# Designing a minibinder for a Microbacterium HAD family hydrolase

The target, a HAD family hydrolase from Microbacterium: MELFKGVVFDCDGVLVDTEPLSMQVTQKAIAALGWHPPIAEMYQLFLGCSKEYLQEVVEDKTGLKLERDWLASYRAFRNDLFRRELKEIPGISFALERIDLPIALASNSSHAHIKLALEIVGLYPTFQQHISSAEDVPRGKPAPDVYLHAARQLGLEPAECIAIDDSRAGVRSAMAAGMHVLAYETSLAPQGSFADLDVKTFNDMRDLPGLVSDLNHVRTKSHSHARSSVNT

The starting minibinder, 83 residues long: GEGITEELARQYRELLRNRDDEDNLRRARAMRRKINRLKREARRMSDPQERAKLLEDAAFFESMANKMIERARERLRERRRRR

Predicted complex (target, then binder):
Amino acid sequence: MELFKGVVFDCDGVLVDTEPLSMQVTQKAIAALGWHPPIAEMYQLFLGCSKEYLQEVVEDKTGLKLERDWLASYRAFRNDLFRRELKEIPGISFALERIDLPIALASNSSHAHIKLALEIVGLYPTFQQHISSAEDVPRGKPAPDVYLHAARQLGLEPAECIAIDDSRAGVRSAMAAGMHVLAYETSLAPQGSFADLDVKTFNDMRDLPGLVSDLNHVRTKSHSHARSSVNT
Amino acid sequence: GEGITEELARQYRELLRNRDDEDNLRRARAMRRKINRLKREARRMSDPQERAKLLEDAAFFESMANKMIERARERLRERRRRR
């Protein structure tokens, strides 16, 4: 009997490679406000930061007062950019084809964003019956709510689920839900982004099926009485 | 002068600084009309790279102008309700 019976995936940065395109749109938006940082500076300043922090920095740099949801003005443009350029995260389709456990999705993004992004990359049919969004729950990540919702959609206890997330907020959310977490390190994130968290990391989605399988084999070996290296 | 992309960015910044909601609605609508004319002219350009870039910039500023119109209308409705 497998100890882990399902896998719950984050969406942005795990299934779909939205961050580089969203950063380009943000760069274009702040250029229209009169500030022109190169893309490398954009990543240094804003990767992993809240929308509130971004707005504060932009207002300071430009001297302008912005509406709370000022980036919503660019949603249509961003969506068209996604339709032209959005790709899946490298290796995710390879991994999904080789994971035999039930899967679900847990995201801070809206259902509309999730559906659009997954449709563009061809992954919507794979997840459509088990999508959990922050829209479905009182609190988004880092609160556990969205991961708890995903476990309920699978009919599983959180302790029976493996969670895959690429953000500190998402990793903390899944940990708070009581799931086993594998943290995905993207090339965009600094080395050691999860060093203060007690989680296993990986940086290649093609390794994910083996990592999932190893978790069940390690638990199976412990349950059937340990075999030392000398026992084999 | 300045290029059309720079002119649109300047007009946008002027809208952000202006606190007169009725004037902003008028100016954002005028900006949208100018963008629509620009899109029609861009479609007739012979250089496909220049055409694509101009249409991309037009779509970007169109999205912004539409939101500015929406927000100005909302603020005008809010002011009437508070009366």
């Amino acid at each position: 009997m497998e100890l882990f019976k399902g896998v719950v995936f984050d969406c942005d940065g795990v299934l779909v490679d939205t961050e580089p395109l969203s950063m380009q749109v943000t760069q274009k938006a702040i250029a229209a406000l009169g500030w022109h940082p190169p893309i490398a500076e954009m990543y240094q300043l804003f990767l992993g930061c809240s929308k509130e922090y971004l707005q504060e920095v932009v207002e300071d740099k430009t001297g302008l007062k912005l509406e709370r949801d000022w980036l919503a003005s660019y949603r249509a443009f961003r969506n068209d950019l996604f339709r032209r350029e959005l790709k899946e995260i490298p290796g995710i389709s390879f991994a999904l084809e080789r994971i035999d456990l039930p899967i679900a999705l847990a995201s801070n993004s809206s259902h509309a964003h999730i559906k659009l992004a997954l449709e563009i990359v061809g992954l919507y049919p794979t997840f459509q019956q088990h999508i959990s969004s922050a829209e479905d729950v009182p609190r988004g990540k880092p609160a556990p709510d969205v991961y708890l919702h995903a476990a309920r959609q699978l009919g599983l206890e959180p302790a029976e689920c493996i969670a895959i997330d690429d953000s500190r907020a998402g990793v903390r959310s899944a940990m708070a839900a009581g799931m086993h977490v594998l943290a995905y390190e993207t090339s965009l994130a600094p080395q050691g982004s999860f060093a203060d968290l007690d989680v296993k990391t990986f940086n290649d989605m093609r390794d994910l099926p083996g990592l999932v399988s190893d978790l069940n084999h390690v638990r199976t070996k412990s349950h059937s009485h340990a075999r030392s290296s000398v026992n084999t | 002068g300045e290029g059309i992309t720079e002119e649109l960015a300047r007009q946008y910044r002027e809208l952000l600084r202006n606190r007169d909601d009725e004037d902003n609605l008028r100016r954002a609508r005028a900006m949208r009309r100018k963008i629509n004319r620009l899109k029609r002219e861009a479609r007739r350009m012979s250089d496909p790279q220049e055409r694509a870039k101009l249409l991309e910039d037009a779509a970007f500023f169109e999205s912004m102008a539409n939101k500015m119109i929406e927000r100005a209308r909302e603020r005008l409705r809010e002011r009437r309700r508070r009366r």

The site is largely helical, with a hydrophobic patch formed by target A29, A32, L33, Y74 and F77. From binder helix 1, Y12 and R13 meet target A32 and L33, while R17 rests on target L64. Binder helix 3 sets F60 into the patch, pairs E56 and D57 with target K28, and brings R71 and R75 to target E67.

All structures and outcomes here are computed, not measured. Each candidate is made from, and compared with, the best design so far, called the reference. Residues belong to the binder unless marked as the target's.

1. What does R71F do in helix 3? Prediction: it gives a poorer predicted binder. R71 lies against target E67, and with phenylalanine there is no reliable pose. An uncharged ring probably suits this acidic neighbour less well.

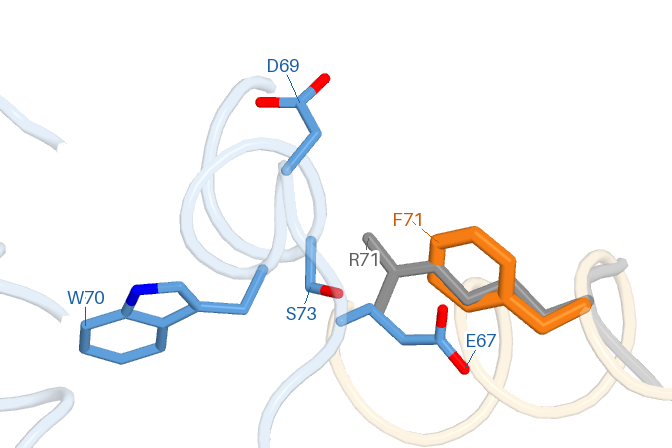
R71F overlaid on the reference pose near target E67 and D69, with the old side chain gray, the new one orange and target residues blue. These views use one predicted model apiece and draw its polar contacts as dashes; the text follows the consensus of the predictions, so the two can differ.

2. How does M68Q/R71K fare? Prediction: the modelled interface improves greatly. M68 has no stable contact, whereas Q68 hydrogen-bonds to target S73. K71 forms salt bridges with target E67 and D69, where arginine only rests against the former. S63 gains contact with target F77, although K67 now sits near the like-charged target R75. Better polar pairing plausibly explains the gain, but neither change is tested alone. Both enter the reference.

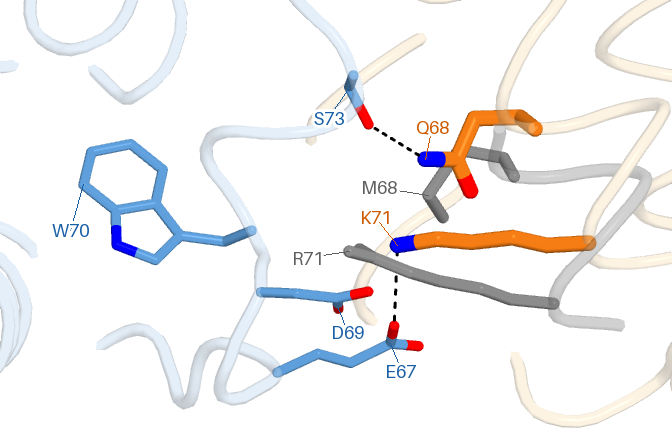
M68Q/R71K beside target E67, D69 and S73.

3. What about A9M in helix 1? Prediction: it is expected to reduce affinity sharply. The small A9 sits against target A32, and the candidate cannot be placed with confidence. There may be no room for methionine.

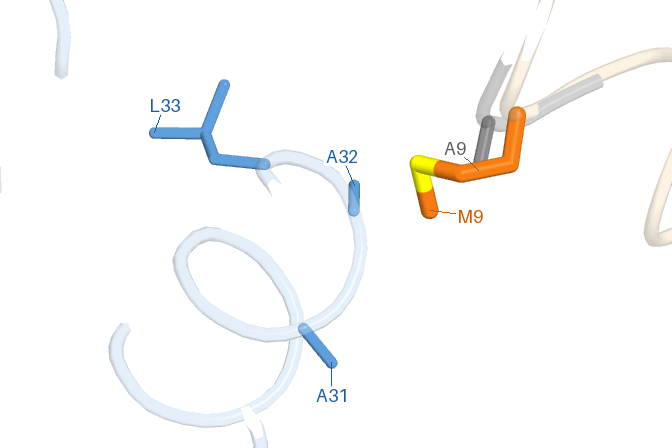
A9M overlaid on the reference pose near target A31, A32 and L33.

4. What follows from R17M/K71R? Prediction: the modelled interface deteriorates badly. In the reference, R17 touches target L64 and K71 pairs with target E67 and D69. The candidate has no dependable pose. Since the starting design docks with R71, suspicion falls on R17M, though it is not isolated.

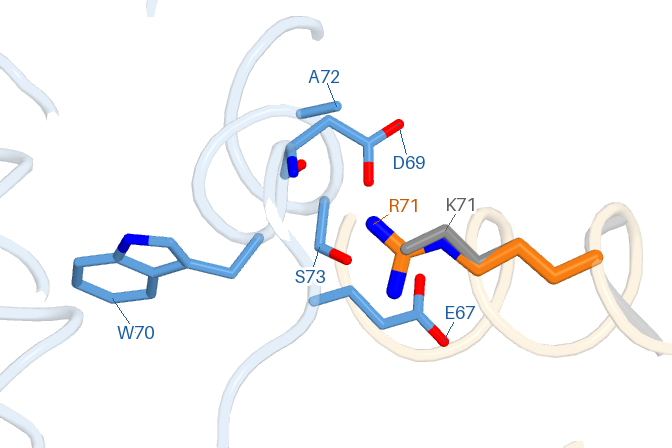
K71R overlaid on the reference pose near target E67 and D69.

5. How does helix 1 respond to L16Y/R17M? Prediction: this is a far poorer predicted binder. L16 only grazes target L33 and L66, beside the contact between R17 and target L64. No convincing complex emerges, perhaps because tyrosine is too bulky or because arginine's charge matters.

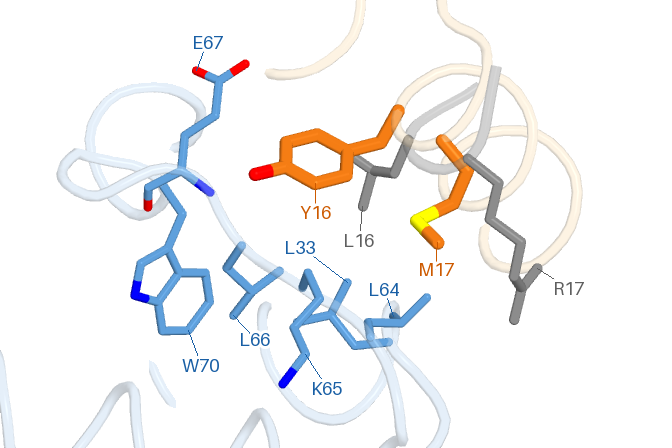
L16Y/R17M overlaid on the reference pose near target L33, L64 and L66.

6. What is the effect of K71F/R75I? Prediction: the pair is predicted to be severely damaging. Both original residues form salt bridges with target E67, and K71 also reaches target D69. Hydrophobic replacements cannot pair with these acids, which may be why the pose becomes uncertain.

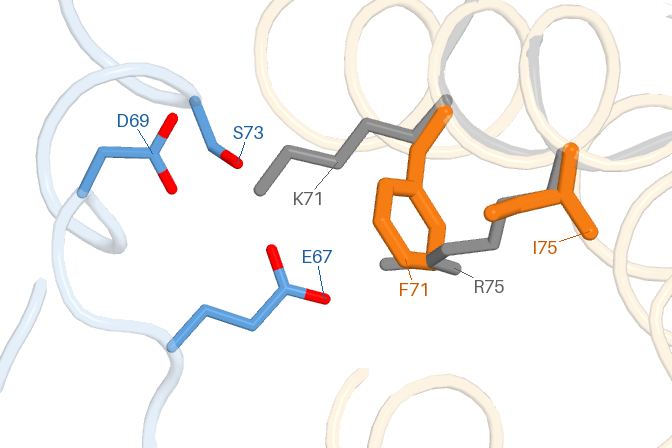
K71F/R75I overlaid on the reference pose near target E67 and D69.

7. Where does A59G/F60Y/K67R lead? Prediction: to a much poorer predicted binder, with no trustworthy pose. In the reference, A59 touches target F77, F60 nestles among target K28, A29, A32, Y74 and F77, and K67 meets target A72 and S73. Glycine may loosen the helix and tyrosine may bury a hydroxyl, but the three effects cannot be separated.

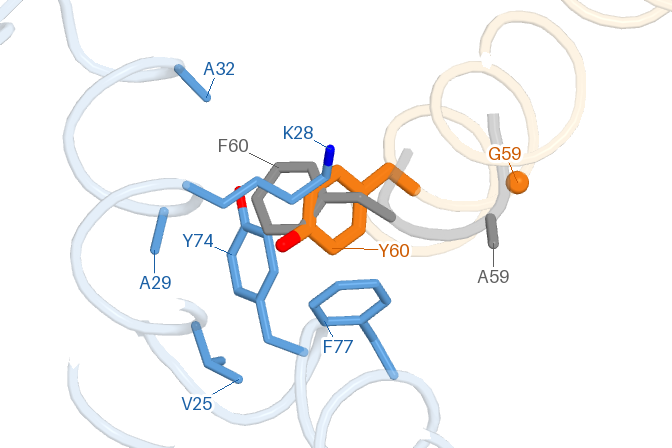
A59G and F60Y near target K28, A29, Y74 and F77.

8. And A59M/F60W? Prediction: a large loss of affinity is expected. Both positions already touch target F77, and both side chains grow. Crowding is a reasonable guess, although the new contacts are too uncertain to confirm it.

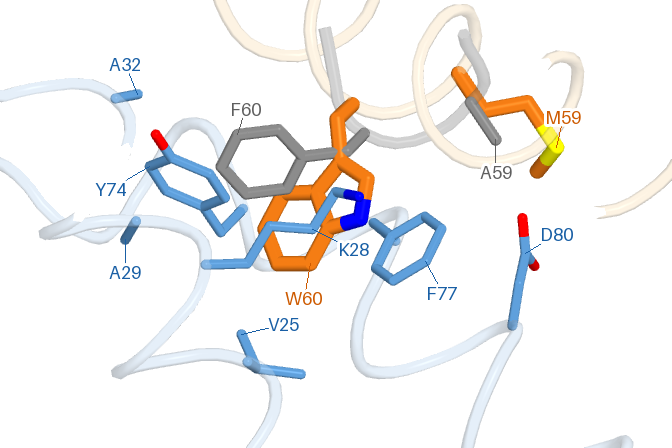
A59M/F60W near target K28, Y74, F77 and D80.

9. What difference does L16I make? Prediction: the modelled interface deteriorates greatly, leaving no reliable pose. Leucine's faint contacts with target L33 and L66 do not explain so large an effect.

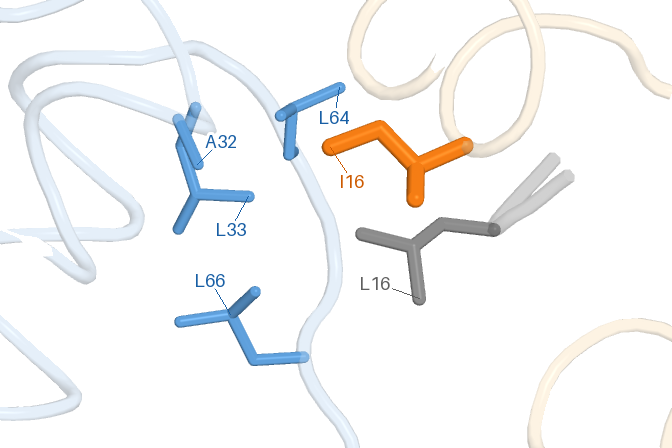
L16I near target L33, L64 and L66.

10. How does A9G/Y12V compare? Prediction: it is expected to reduce affinity. G9 keeps only a trace of alanine's contact with target A32. V12 merely brushes target L33 and Y74, where tyrosine packs against both and hydrogen-bonds to the latter. F60 also loses target A32. The smaller residues seem to leave the patch underfilled.

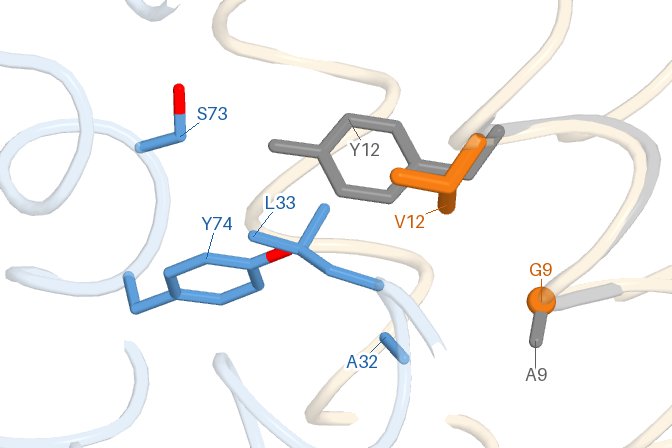
A9G/Y12V beside target A32, L33 and Y74.

11. What happens with R17L/F60L/R75E? Prediction: the combination is predicted to be highly damaging. It alters the residue touching target L64, removes the ring from the hydrophobic patch, and turns a partner of target E67 into a like charge. Any of these could account for the lack of a credible pose.

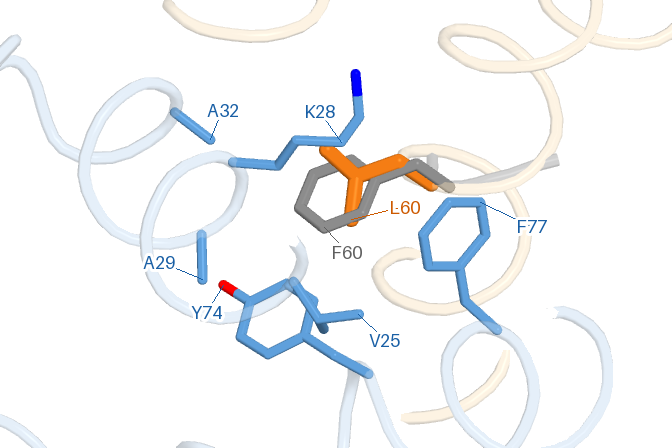
F60L overlaid on the reference pose near target A29, A32, Y74 and F77.

12. What does Y12A/K67L/K71R bring? Prediction: a poorer predicted binder. A12 gives up tyrosine's contacts with target L33 and Y74. L67 still meets target A72 and S73, without placing a positive charge near target R75. However, R71 only skims the acids that lysine pairs with, and binder R75 loses its salt bridge to target E67. These losses apparently outweigh any relief from repulsion.

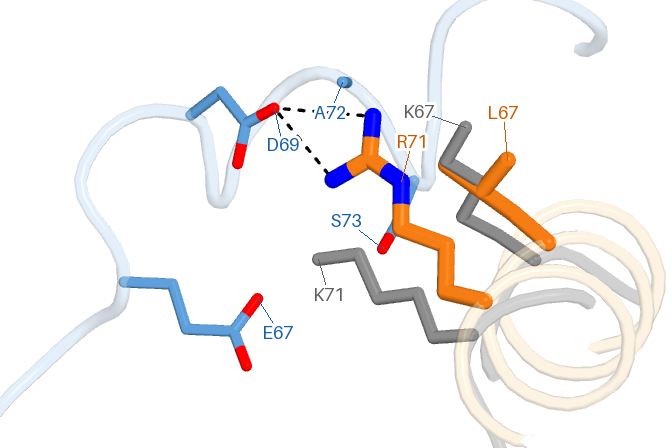
K67L and K71R near target E67, D69, A72 and S73.

13. What comes of A58L/M64F/K67D? Prediction: the modelled interface improves. D67 hydrogen-bonds to target S73 and removes the positive charge near target R75, a plausible benefit. F64 lies against target Y74, as methionine does, and position 58 has no stable contact before or after. The gain comes although E56 loses its salt bridge to target K28, F60 its contact with target A32, and Q68 its hydrogen bond to target S73. No single change can be credited, and all three join the reference.

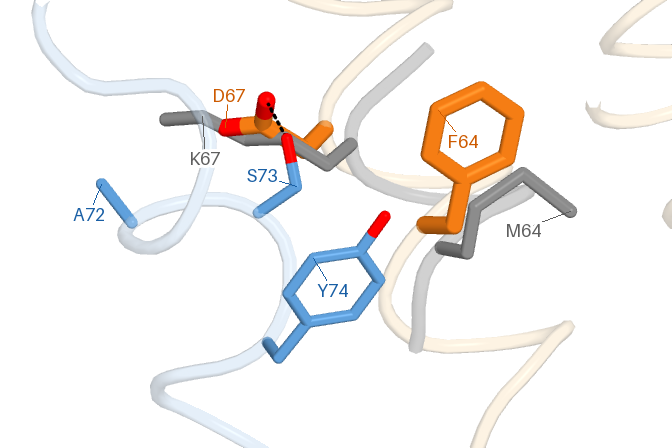
M64F and K67D beside target A72, S73 and Y74.

14. How does F60Y/R75E perform? Prediction: it is expected to reduce affinity steeply, and its placement is unreliable. F60 contacts target K28, A29, Y74 and F77, while R75 pairs with target E67. A buried hydroxyl, repulsion between acids, or both could be responsible.

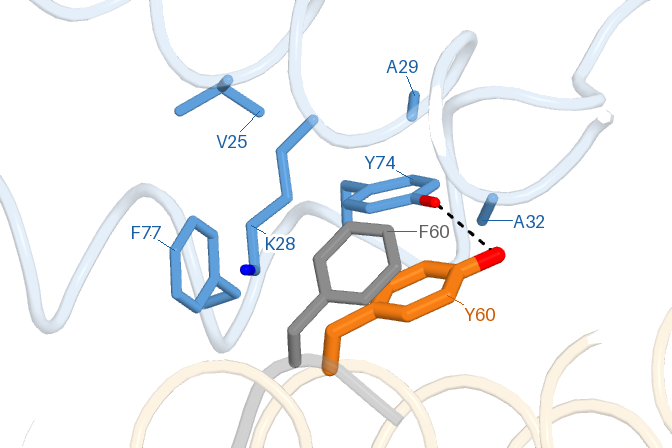
F60Y among target K28, A29, Y74 and F77.

15. What about D57M/F61I/F64R? Prediction: this is a far poorer predicted binder, with no well-defined pose. It removes the charge that pairs D57 with target K28, along with the rings of F61 and F64 that touch target A32 and Y74, respectively. Both charge pairing and packing probably suffer.

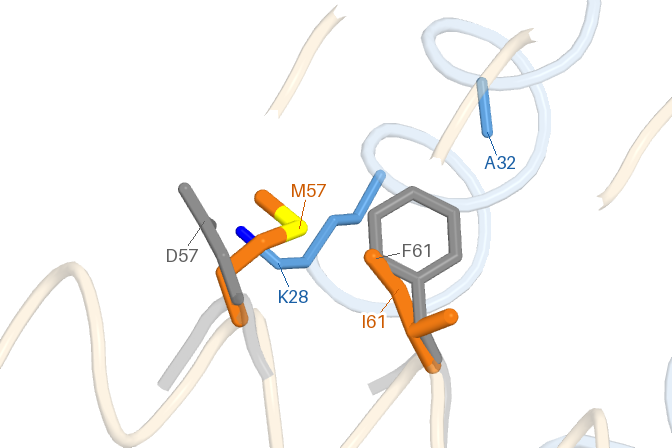
D57M and F61I overlaid on the reference pose near target K28 and A32.

16. What does Y12L do? Prediction: it is predicted to be advantageous, and it is carried forward. Tyrosine touches target A32, L33 and Y74, hydrogen-bonding to the last. Leucine keeps only target A32, while F60 regains its own contact with that residue. The hydrogen bond therefore looks dispensable here. Leucine may let neighbouring groups settle while supplying bulk that valine and alanine lack, though those two appear only alongside other changes.

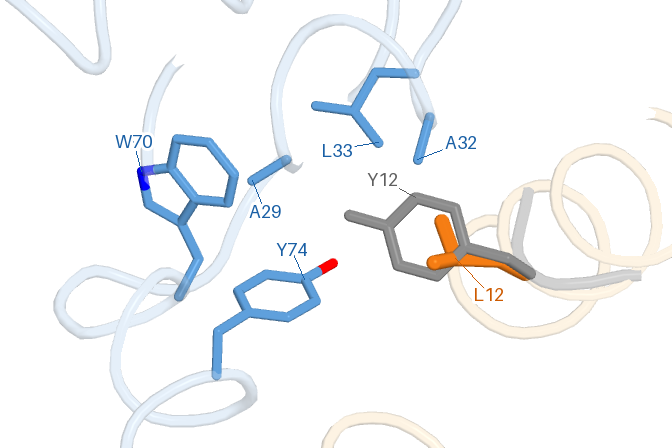
Y12L near target A32, L33 and Y74.

The best design overall is candidate 16, which carries Y12L/A58L/M64F/K67D/M68Q/R71K. It is a far better predicted binder than the starting design, and its interface is modelled with confidence.

Its sequence: GEGITEELARQLRELLRNRDDEDNLRRARAMRRKINRLKREARRMSDPQERAKLLEDLAFFESFANDQIEKARERLRERRRRR

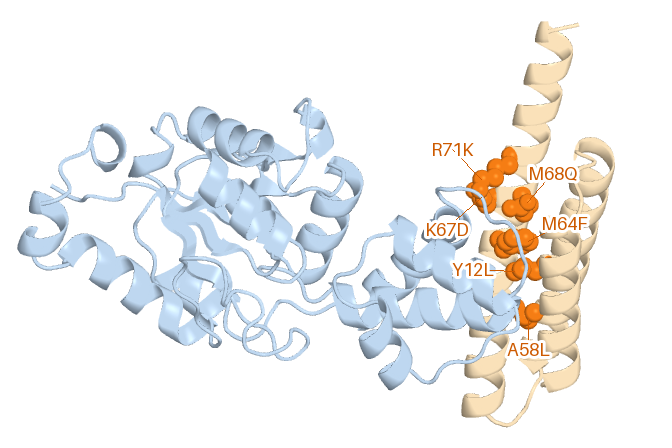
The whole final complex, with the target pale blue, the binder pale orange and side chains that differ from the start as orange spheres.

For this target, the predictions favor a closely fitted hydrophobic centre. F60 reaches across the patch, A9, L12 and R13 gather around target A32, A59 meets target F77, and F64 covers target Y74. Polar residues complete the interface: an acid at 57 for target K28, short hydrogen-bonding side chains at 63 and 67 for target S73, and lysine at 71 with arginine at 75 for target E67.

The predictions argue directly against methionine at 9, isoleucine at 16 and phenylalanine at 71. They also favor keeping R17, A59, F60 and R75, and avoiding valine or alanine at 12, although that advice is less certain because it rests on candidates with several changes at once.